# Nanobody substitutions against the transcriptional repressor SdpR

The target was the transcriptional repressor SdpR from Blastopirellula.

Target sequence: MSSAQDPAEIPGADACANYLKALADPHRLQIIRALQQGAMSVSDIALLLELEIANASHHLRVLYHAQIVKTHKDGKFVYYEVNPAFLKSKAASSFDFGCCQFDLRNLE

Starting nanobody, numbered sequentially along the chain: EVQLVESGGGLVQAGGSLRLSCVASGITVEKAFLAWYRQPPGNERDWVATIYRDRTNYADSVKGRFTVSRDNAKNTLYLQMNSLEPEDTATYYCWDFKYNIWGQGTLVTVSS

Predicted starting complex, target first:
Amino acid sequence: MSSAQDPAEIPGADACANYLKALADPHRLQIIRALQQGAMSVSDIALLLELEIANASHHLRVLYHAQIVKTHKDGKFVYYEVNPAFLKSKAASSFDFGCCQFDLRNLE
Amino acid sequence: EVQLVESGGGLVQAGGSLRLSCVASGITVEKAFLAWYRQPPGNERDWVATIYRDRTNYADSVKGRFTVSRDNAKNTLYLQMNSLEPEDTATYYCWDFKYNIWGQGTLVTVSS
Repeated sequence: MSSAQDPAEIPGADACANYLKALADPHRLQIIRALQQGAMSVSDIALLLELEIANASHHLRVLYHAQIVKTHKDGKFVYYEVNPAFLKSKAASSFDFGCCQFDLRNLE
Repeated sequence: EVQLVESGGGLVQAGGSLRLSCVASGITVEKAFLAWYRQPPGNERDWVATIYRDRTNYADSVKGRFTVSRDNAKNTLYLQMNSLEPEDTATYYCWDFKYNIWGQGTLVTVSS
């Protein structure tokens, strides 16, 4: 039986499924694509993707709970970034959960 | 139609400086999510810097040496490159997130 795992290690089936469920949404894929370029606040993401703040916040919470993104504060704002453990390379658009890799460079 | 045209590349000695320009049409650089990438000879395209609204982000390899900025009146994105190293040799591209459009690139060669 698999235990809880570091995102950089080979995950068990439950952890892998949770990553895939978190990415199974067009908006969340675009959010990740944007966050690969640098940390952003909820309002930055909402404006960029033309989403309501509540909708953007919901999507970010889903990604956060799946550990795909992390948060940090800068002043009074909370910023989101892709969890570095999932970045195959900062230069590439792909990211790696261990069980699978995703390449979002052709996503429109 | 969205177009991005880079310029300002050339040959420079190690330790030198260059400023690259990316003139945009069909988008407003003030509001755009824009980035610089570079492709070293024989290698994959690497992210360099991003600018969106009032925020900038840099790859670790260029922090403190490179500065991204824009001139909204000229609708132009800039990359100021200081303390250049031979490892900075690459074709530099500007890129727009919204339309996923690349410029044609400008070659920077840093000699030792």

All structures and binding outcomes here were computed predictions, not measurements.

## Trial 1: Arg53→Tyr/Asn100→Phe

In the starting binder, Arg53 of CDR2 formed a salt bridge with the target's Asp44 and rested against its Leu47. Asn100 of CDR3 hydrogen-bonded to the backbone of target Arg105. With both replaced by aromatic residues, the design was predicted to bind far worse, and the starting sequence remained the current lead.

No reliable pose emerged. Bulky rings may have fitted poorly at these polar sites, but the two effects could not be separated.

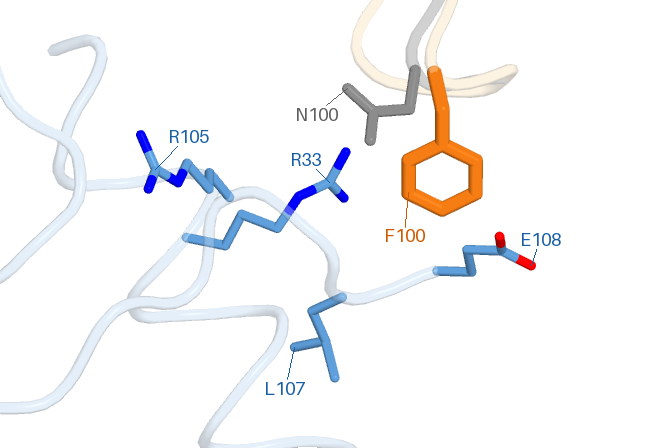
Asn100→Phe laid onto the earlier pose near target Arg33, Arg105, Leu107 and Glu108, with the old side chain gray, the new one orange and target residues blue. Dashes in these pictures mark polar contacts in a single prediction; some don't hold up in repeat predictions, and the text doesn't count them.

## Trial 2: Tyr52→Phe/Asn57→His

Both substitutions were in CDR2. Tyr52 lay against target Met40, Asp44 and Leu48 and hydrogen-bonded to the Leu48 backbone, while Asn57 only grazed target Gln37, Gly38 and Ala39. The modelled interaction got stronger, and this variant became the current lead.

Phe52 gave up the hydrogen bond but kept the packing and extended it to Leu47. His57 settled against the target's Gly38–Ala39 loop and bonded to the Ala39 backbone. A plain ring may have suited the largely nonpolar patch, and histidine may have fitted the loop more closely, though neither was tested alone.

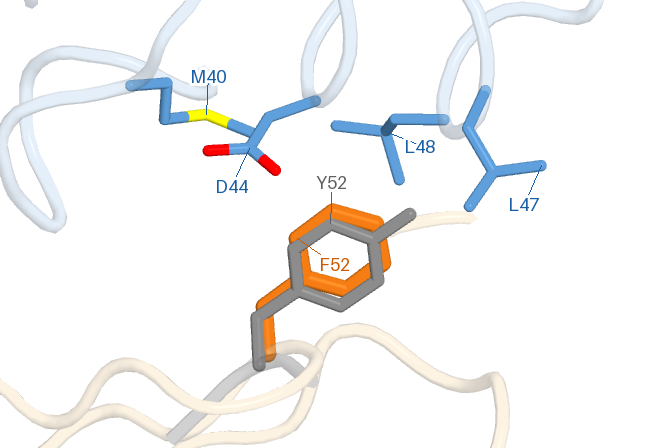
Tyr52→Phe beside target Met40, Asp44, Leu47 and Leu48.

## Trial 3: Phe33→Ala

Phe33, in the binder's CDR1, sat among target Ala34, Gln37, Met40 and Leu48. The alanine variant ranked far lower than the current lead and was dropped.

Ala33 reached only Leu48. Binder Thr50 gained a hydrogen bond to Gln37, but framework Trp47 lost its hold on that residue, and Asn100 lost the bond it made in the lead to the backbone of target Leu107. A methyl group was probably too small to fill the space between the target's helices.

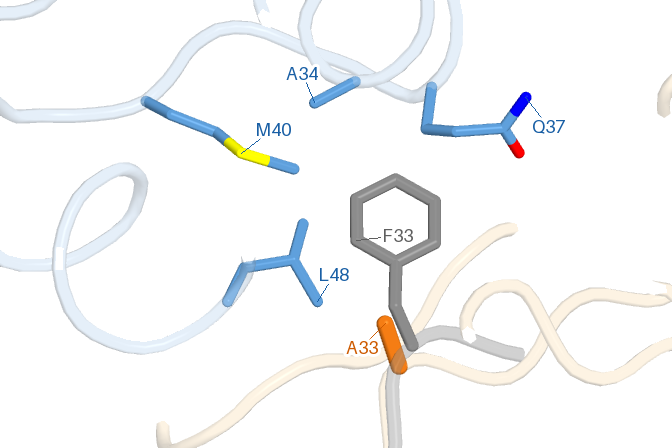
Phe33→Ala among target Ala34, Gln37, Met40 and Leu48.

## Trial 4: His57→Thr/Asn100→His

Binder His57 lay on target Gly38 and Ala39, bonding to the Ala39 backbone, and Asn100 bonded to the backbone of target Leu107. Predicted binding was much weaker with this pair, so the current lead stood.

Thr57 bonded to the Gln37 backbone instead, while His100 bonded to target Arg33 and touched Glu108. Binder Arg55 picked up the Ala39 backbone, but Phe97 lost its backbone hydrogen bond to Arg33. The new bonds apparently did not make up for the old contacts.

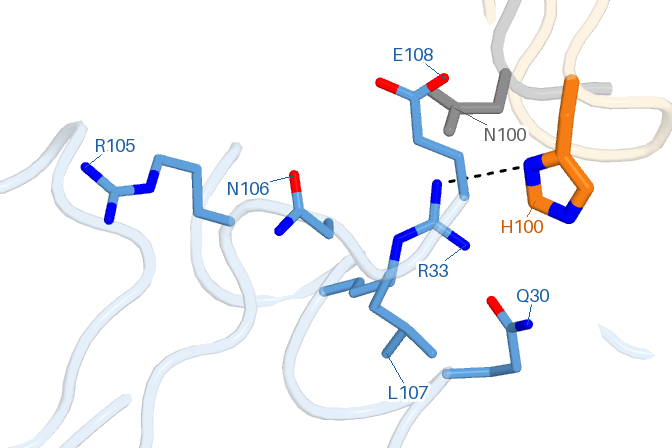
Asn100→His near target Arg33, Arg105, Leu107 and Glu108.

## Trial 5: Thr50→Leu

Thr50 of CDR2 pressed against target Gln37 and hydrogen-bonded to its backbone. Leucine here ranked far below the current lead and was not kept.

The complex could not be modelled with confidence. Leucine's side chain cannot form hydrogen bonds, so it may have left polar groups around Gln37 covered but without a partner.

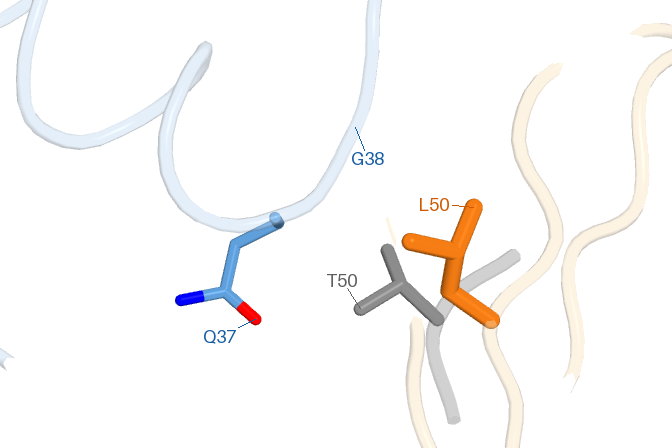
Thr50→Leu next to target Gln37 and Gly38.

## Trial 6: Phe97→Tyr

Phe97 of CDR3 nestled against target Arg33, Ala34, Leu48 and Leu49, and its backbone hydrogen-bonded to Arg33. Adding a hydroxyl to the ring made the modelled interaction far weaker, and the current lead was retained.

No dependable pose was found. The largely nonpolar site probably offered the hydroxyl neither room nor a partner.

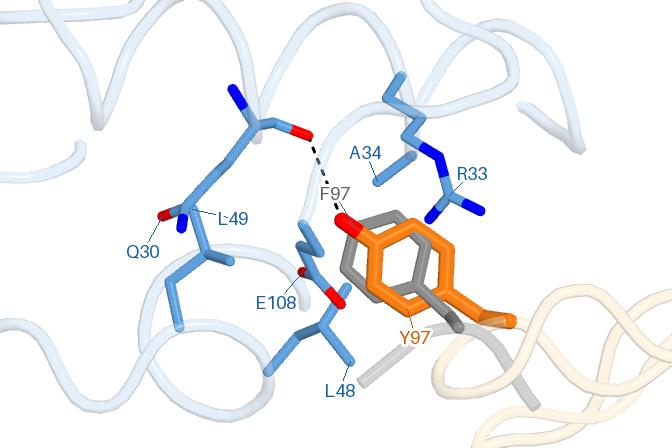
Phe97→Tyr among target Arg33, Ala34, Leu48 and Leu49.

## Trial 7: Phe33→Pro/Arg55→Tyr

Binder Phe33 contacted target Ala34, Gln37, Met40 and Leu48, and Arg55 of CDR2 leaned on Tyr79 in a target strand. The variant was predicted to bind far worse and was set aside.

Its placement on the target was uncertain. Proline is short and restricts the backbone, so it may have repeated the problem seen with alanine, although Tyr55 could also have contributed.

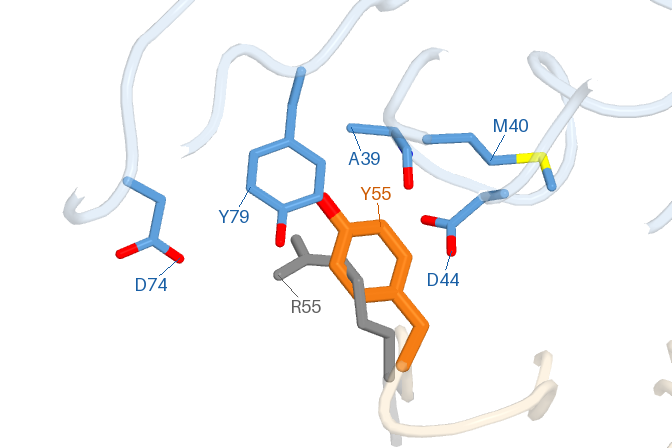
Arg55→Tyr laid onto the earlier pose near target Asp44, Asp74 and Tyr79.

## Trial 8: Arg53→Thr

Binder Arg53, which paired with target Asp44 and lay along Leu47, was this time changed alone. The design ranked about level with the current lead, which stayed in place.

Thr53 merely brushed Asp44 and Leu47, and binder Phe97 lost contact with target Leu49. The salt bridge thus appeared dispensable, perhaps because water competes well for exposed charges. Its loss alone seemed unlikely to explain trial 1.

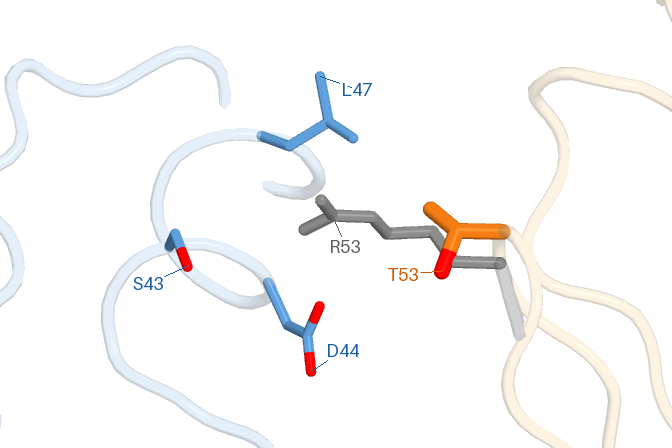
Arg53→Thr beside target Ser43, Asp44 and Leu47.

## Trial 9: Arg55→Lys/Phe97→Ile

Binder Arg55 rested on target Tyr79, while Phe97 spanned target Arg33, Ala34, Leu48 and Leu49. The modelled interaction got weaker, and neither substitution was carried forward.

Lys55 made only glancing contact with Asp44. Ile97 kept the backbone bond and touched Arg33, Ala34 and Gln37, but missed both leucines. Binder Trp95 and Lys98 gained contacts with Arg33, and Lys98 with the Leu48 backbone, while Trp47 and Thr50 lost bonds to Gln37. Isoleucine's shorter reach was a plausible cause, with the lysine's share unknown.

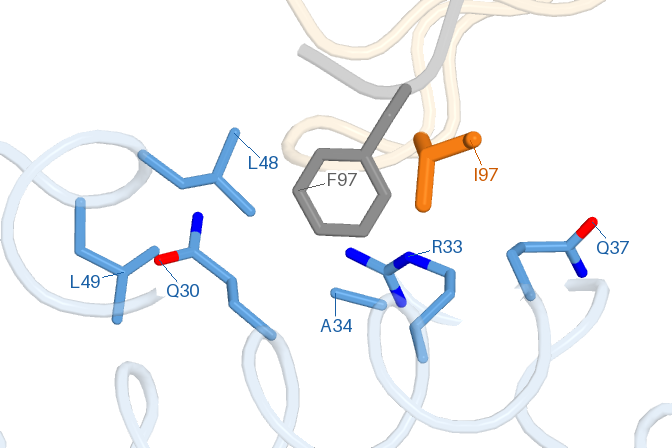
Phe97→Ile near target Arg33, Ala34, Gln37, Leu48 and Leu49.

## Trial 10: Lys98→Met/Asn100→Ser

In CDR3, Lys98 formed a salt bridge with target Glu50, and Asn100 bonded to the backbone of target Leu107. This pair ranked much lower, leaving the current lead unchanged.

Met98 scarcely reached target Arg33, and Ser100 bonded to Arg33 in place of Leu107. Binder Trp47 also lost its bond to Gln37, and Phe97 its contact with Leu49. Removing the charge and shortening residue 100 together may have loosened the loop.

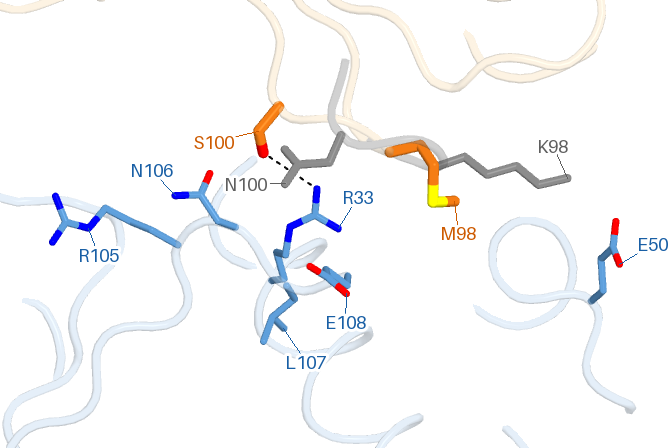
Lys98→Met/Asn100→Ser near target Arg33, Glu50, Arg105 and Leu107.

## Trial 11: Phe33→Ser/Arg55→Tyr

Binder Phe33 occupied the site formed by target Ala34, Gln37, Met40 and Leu48, and Arg55 touched target Tyr79. Predicted binding fell far below that of the current lead, and the variant was discarded.

There was no trustworthy pose to inspect. Small, polar serine probably left the site unfilled. Tyr55 had again been paired with a smaller residue 33, so its own effect remained unknown.

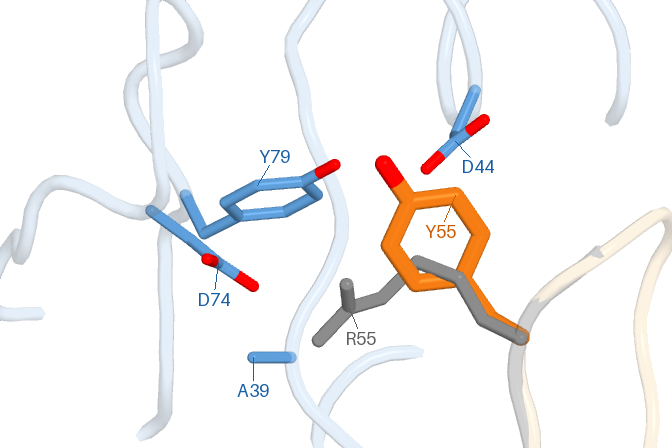
Arg55→Tyr laid onto the earlier pose beside target Ala39, Asp44, Asp74 and Tyr79.

## Trial 12: Phe52→Ile

Binder Phe52 covered target Met40, Asp44, Leu47 and Leu48. With isoleucine, the design was predicted to bind far worse, so phenylalanine stayed.

The prediction did not settle on a credible pose. Since both residues are nonpolar, shape was the likely issue: a branched chain may not cover this helix face as a flat ring does.

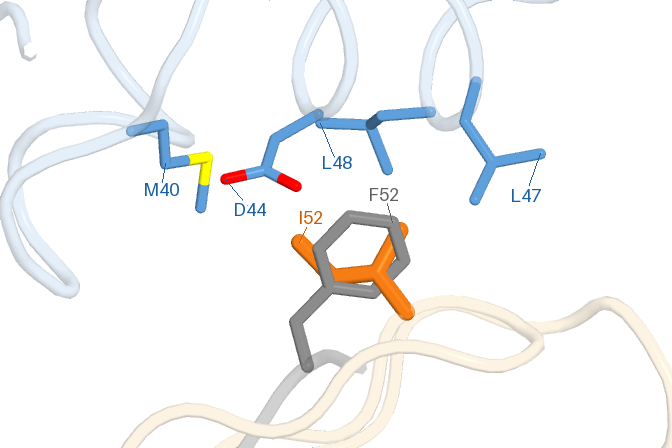
Phe52→Ile against target Met40, Asp44, Leu47 and Leu48.

## Trial 13: Phe52→His/Arg53→Leu

These CDR2 neighbours shared target Asp44 and Leu47, with Phe52 also touching Met40 and Leu48 and Arg53 supplying the salt bridge. The variant ranked far lower and did not replace the current lead.

Its pose was unreliable. Because Arg53 had been replaceable by threonine, the smaller, more polar ring of His52 was the likelier cause, though Leu53 was never tested alone.

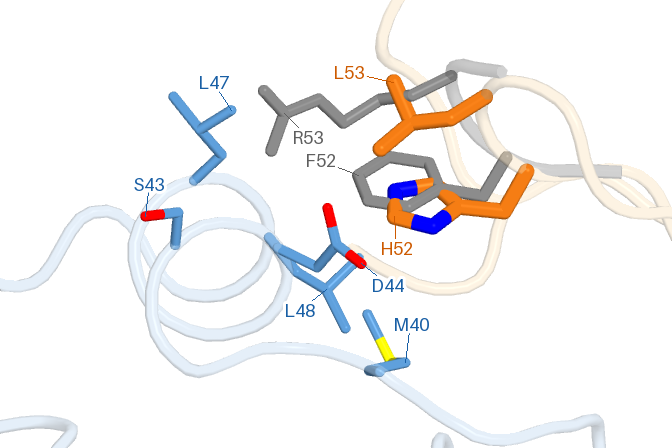
Phe52→His/Arg53→Leu near target Met40, Asp44, Leu47 and Leu48.

## Trial 14: Phe33→Tyr

Binder Phe33, lying against target Ala34, Gln37, Met40 and Leu48, received a hydroxyl. The modelled interaction was essentially unchanged, and the current lead kept its place.

Tyr33 still packed against Ala34, Met40 and Leu48 and added a hydrogen bond to the Ala34 backbone. However, it no longer touched Gln37, and binder Trp47 and Thr50 lost their bonds to that residue. Gains and losses seemed to cancel.

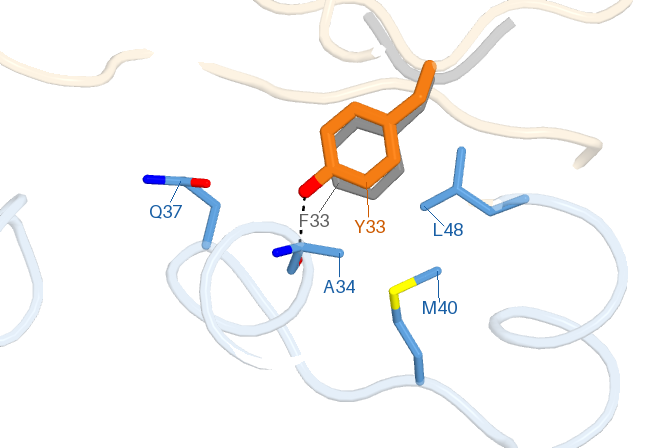
Phe33→Tyr among target Ala34, Gln37, Met40 and Leu48.

## Trial 15: Phe52→Thr/Arg55→Ala

In the binder, Phe52 lay across target Met40, Asp44, Leu47 and Leu48, and Arg55 reached target Tyr79. Shortening both made the modelled interaction much weaker, and the pair was not adopted.

No convincing pose resulted. This was consistent with a need for a large ring at position 52, although the loss of Arg55 may have added to the drop.

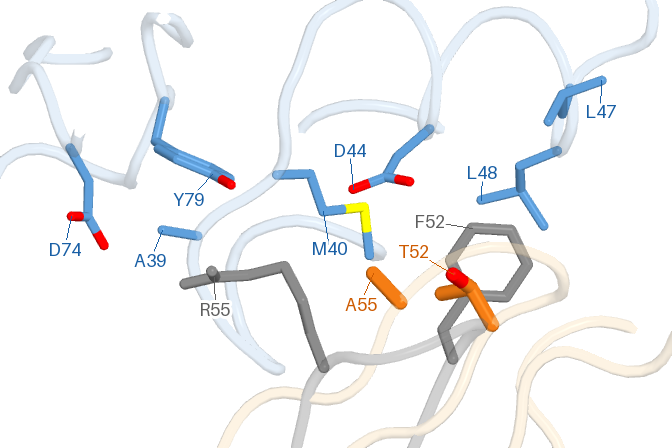
Phe52→Thr/Arg55→Ala near target Met40, Asp44, Leu48 and Tyr79.

## Trial 16: Thr50→Arg

Binder Thr50 touched target Gln37 and bonded to its backbone. The arginine variant was predicted to bind better and became the current lead.

Arg50 stayed against Gln37 and hydrogen-bonded to the backbone of Gln37, Gly38 and Ala39. Its guanidinium group probably suited the carbonyls exposed where the target's helix turns into a loop, which leucine could not have bonded to. The gain came even though binder Arg55 lost contact with target Tyr79 and Lys98 lost its salt bridge to target Glu50.

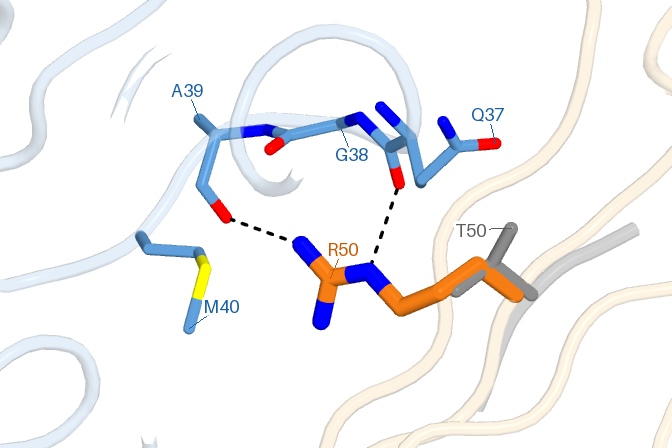
Thr50→Arg beside target Gln37, Gly38, Ala39 and Met40.

## Trial 17: Arg50→Ser/Phe97→Leu

Binder Arg50 held the target backbone from Gln37 to Ala39, and Phe97 sat against target Arg33, Ala34, Leu48 and Leu49. The pair ranked lower, so the Arg50 design remained the current lead.

The binder shifted, and Ser50 made no consistent contact. Leu97 kept the backbone bond to Arg33 and touched Ala34 and Gln37, but neither leucine. Binder Lys98 gained bonds to target Arg33 and Glu50, while Phe33 left Leu48, and Tyr37 and Trp47 lost contacts with Gln37. As with isoleucine, losing the ring at 97 may have unseated CDR3, though Ser50 could have played a part.

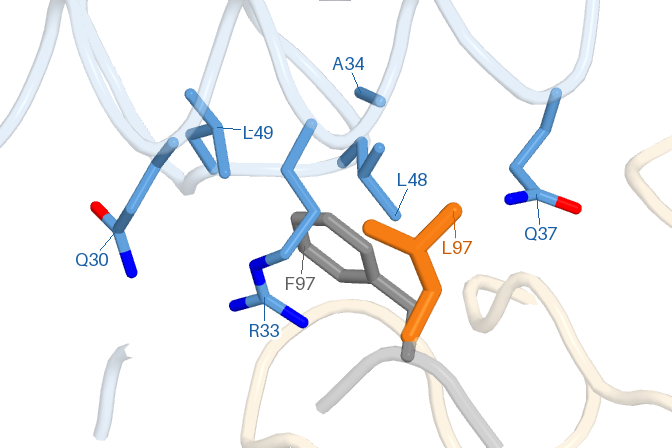
Phe97→Leu near target Arg33, Ala34, Gln37, Leu48 and Leu49.

## Trial 18: Phe33→Leu/Arg50→Ser

Binder Phe33 contacted target Ala34, Gln37, Met40 and Leu48, and Arg50 bonded along the backbone from Gln37 to Ala39. The modelled interaction got stronger, and both substitutions passed into the current lead.

Leu33 kept all of phenylalanine's partners, and Ser50 touched and hydrogen-bonded to Gln37. Binder Arg55 regained target Tyr79, and Lys98 regained target Glu50. The smaller pair may have let the binder sit more snugly around Gln37, but neither could be credited alone. Serine's presence here suggested that Leu97 had been the larger problem in trial 17.

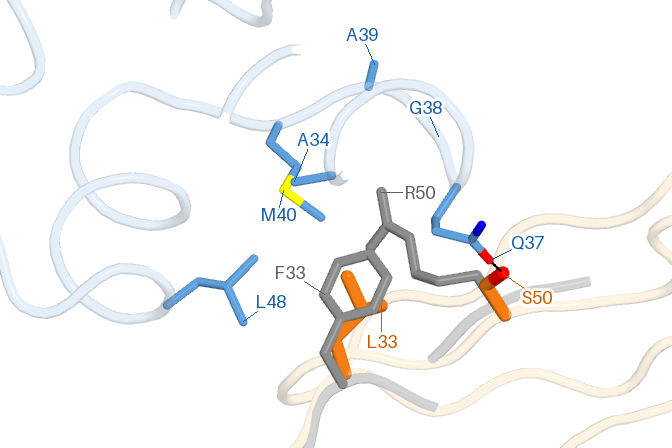
Phe33→Leu/Arg50→Ser near target Ala34, Gln37, Met40 and Leu48.

## The best design

The trial 18 design ranked highest overall. It carried Phe33→Leu/Thr50→Ser/Tyr52→Phe/Asn57→His and was predicted to bind far better than the starting nanobody, with a confidently modelled interface.

Final sequence: EVQLVESGGGLVQAGGSLRLSCVASGITVEKALLAWYRQPPGNERDWVASIFRDRTHYADSVKGRFTVSRDNAKNTLYLQMNSLEPEDTATYYCWDFKYNIWGQGTLVTVSS

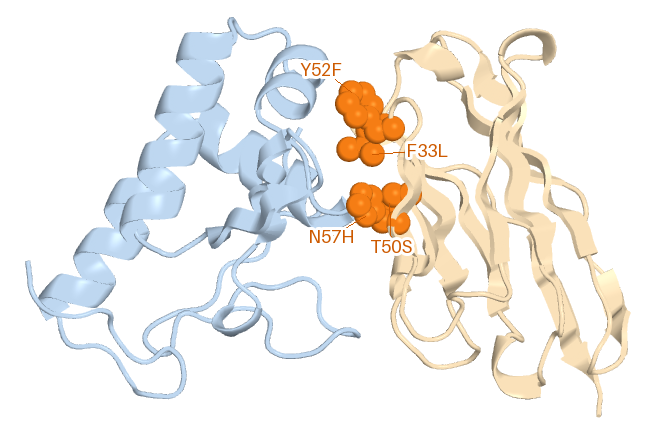
The whole final complex, with the target pale blue, the binder pale orange and side chains that differ from the start as orange spheres.

## What SdpR wants from a binder

The predictions favored nonpolar cover over target Ala34, Met40, Leu47, Leu48 and Leu49, supplied by binder positions 33, 52 and 97. Position 33 accepted leucine, phenylalanine or tyrosine. Position 52 favored an aromatic ring of phenylalanine's size, and position 97 favored phenylalanine itself.

Target Gln37 was the polar hub, surrounded in the final model by binder Tyr37, Trp47, Ser50, His57 and Trp95. The predictions favored a hydrogen-bond donor at position 50, either arginine or, alongside Leu33, serine. His57 against the Gly38–Ala39 loop and Asn100 against the backbone of Arg105 and Leu107 were also retained, though neither was isolated.

Charged contacts appeared secondary. The final model paired binder Arg53 and Arg55 with target Asp44, Lys98 with target Glu50, and the untested framework residues Glu44 and Asp60 with target Arg105 and Lys90. Yet the Arg53 bridge was lost with little effect, and one improvement came without the Lys98 bridge.

The predictions argued against small residues at 33, leucine at 50, isoleucine at 52 and tyrosine at 97. On the weaker evidence of paired substitutions, they also disfavored histidine or threonine at 52, aliphatic residues at 97 and replacing Asn100.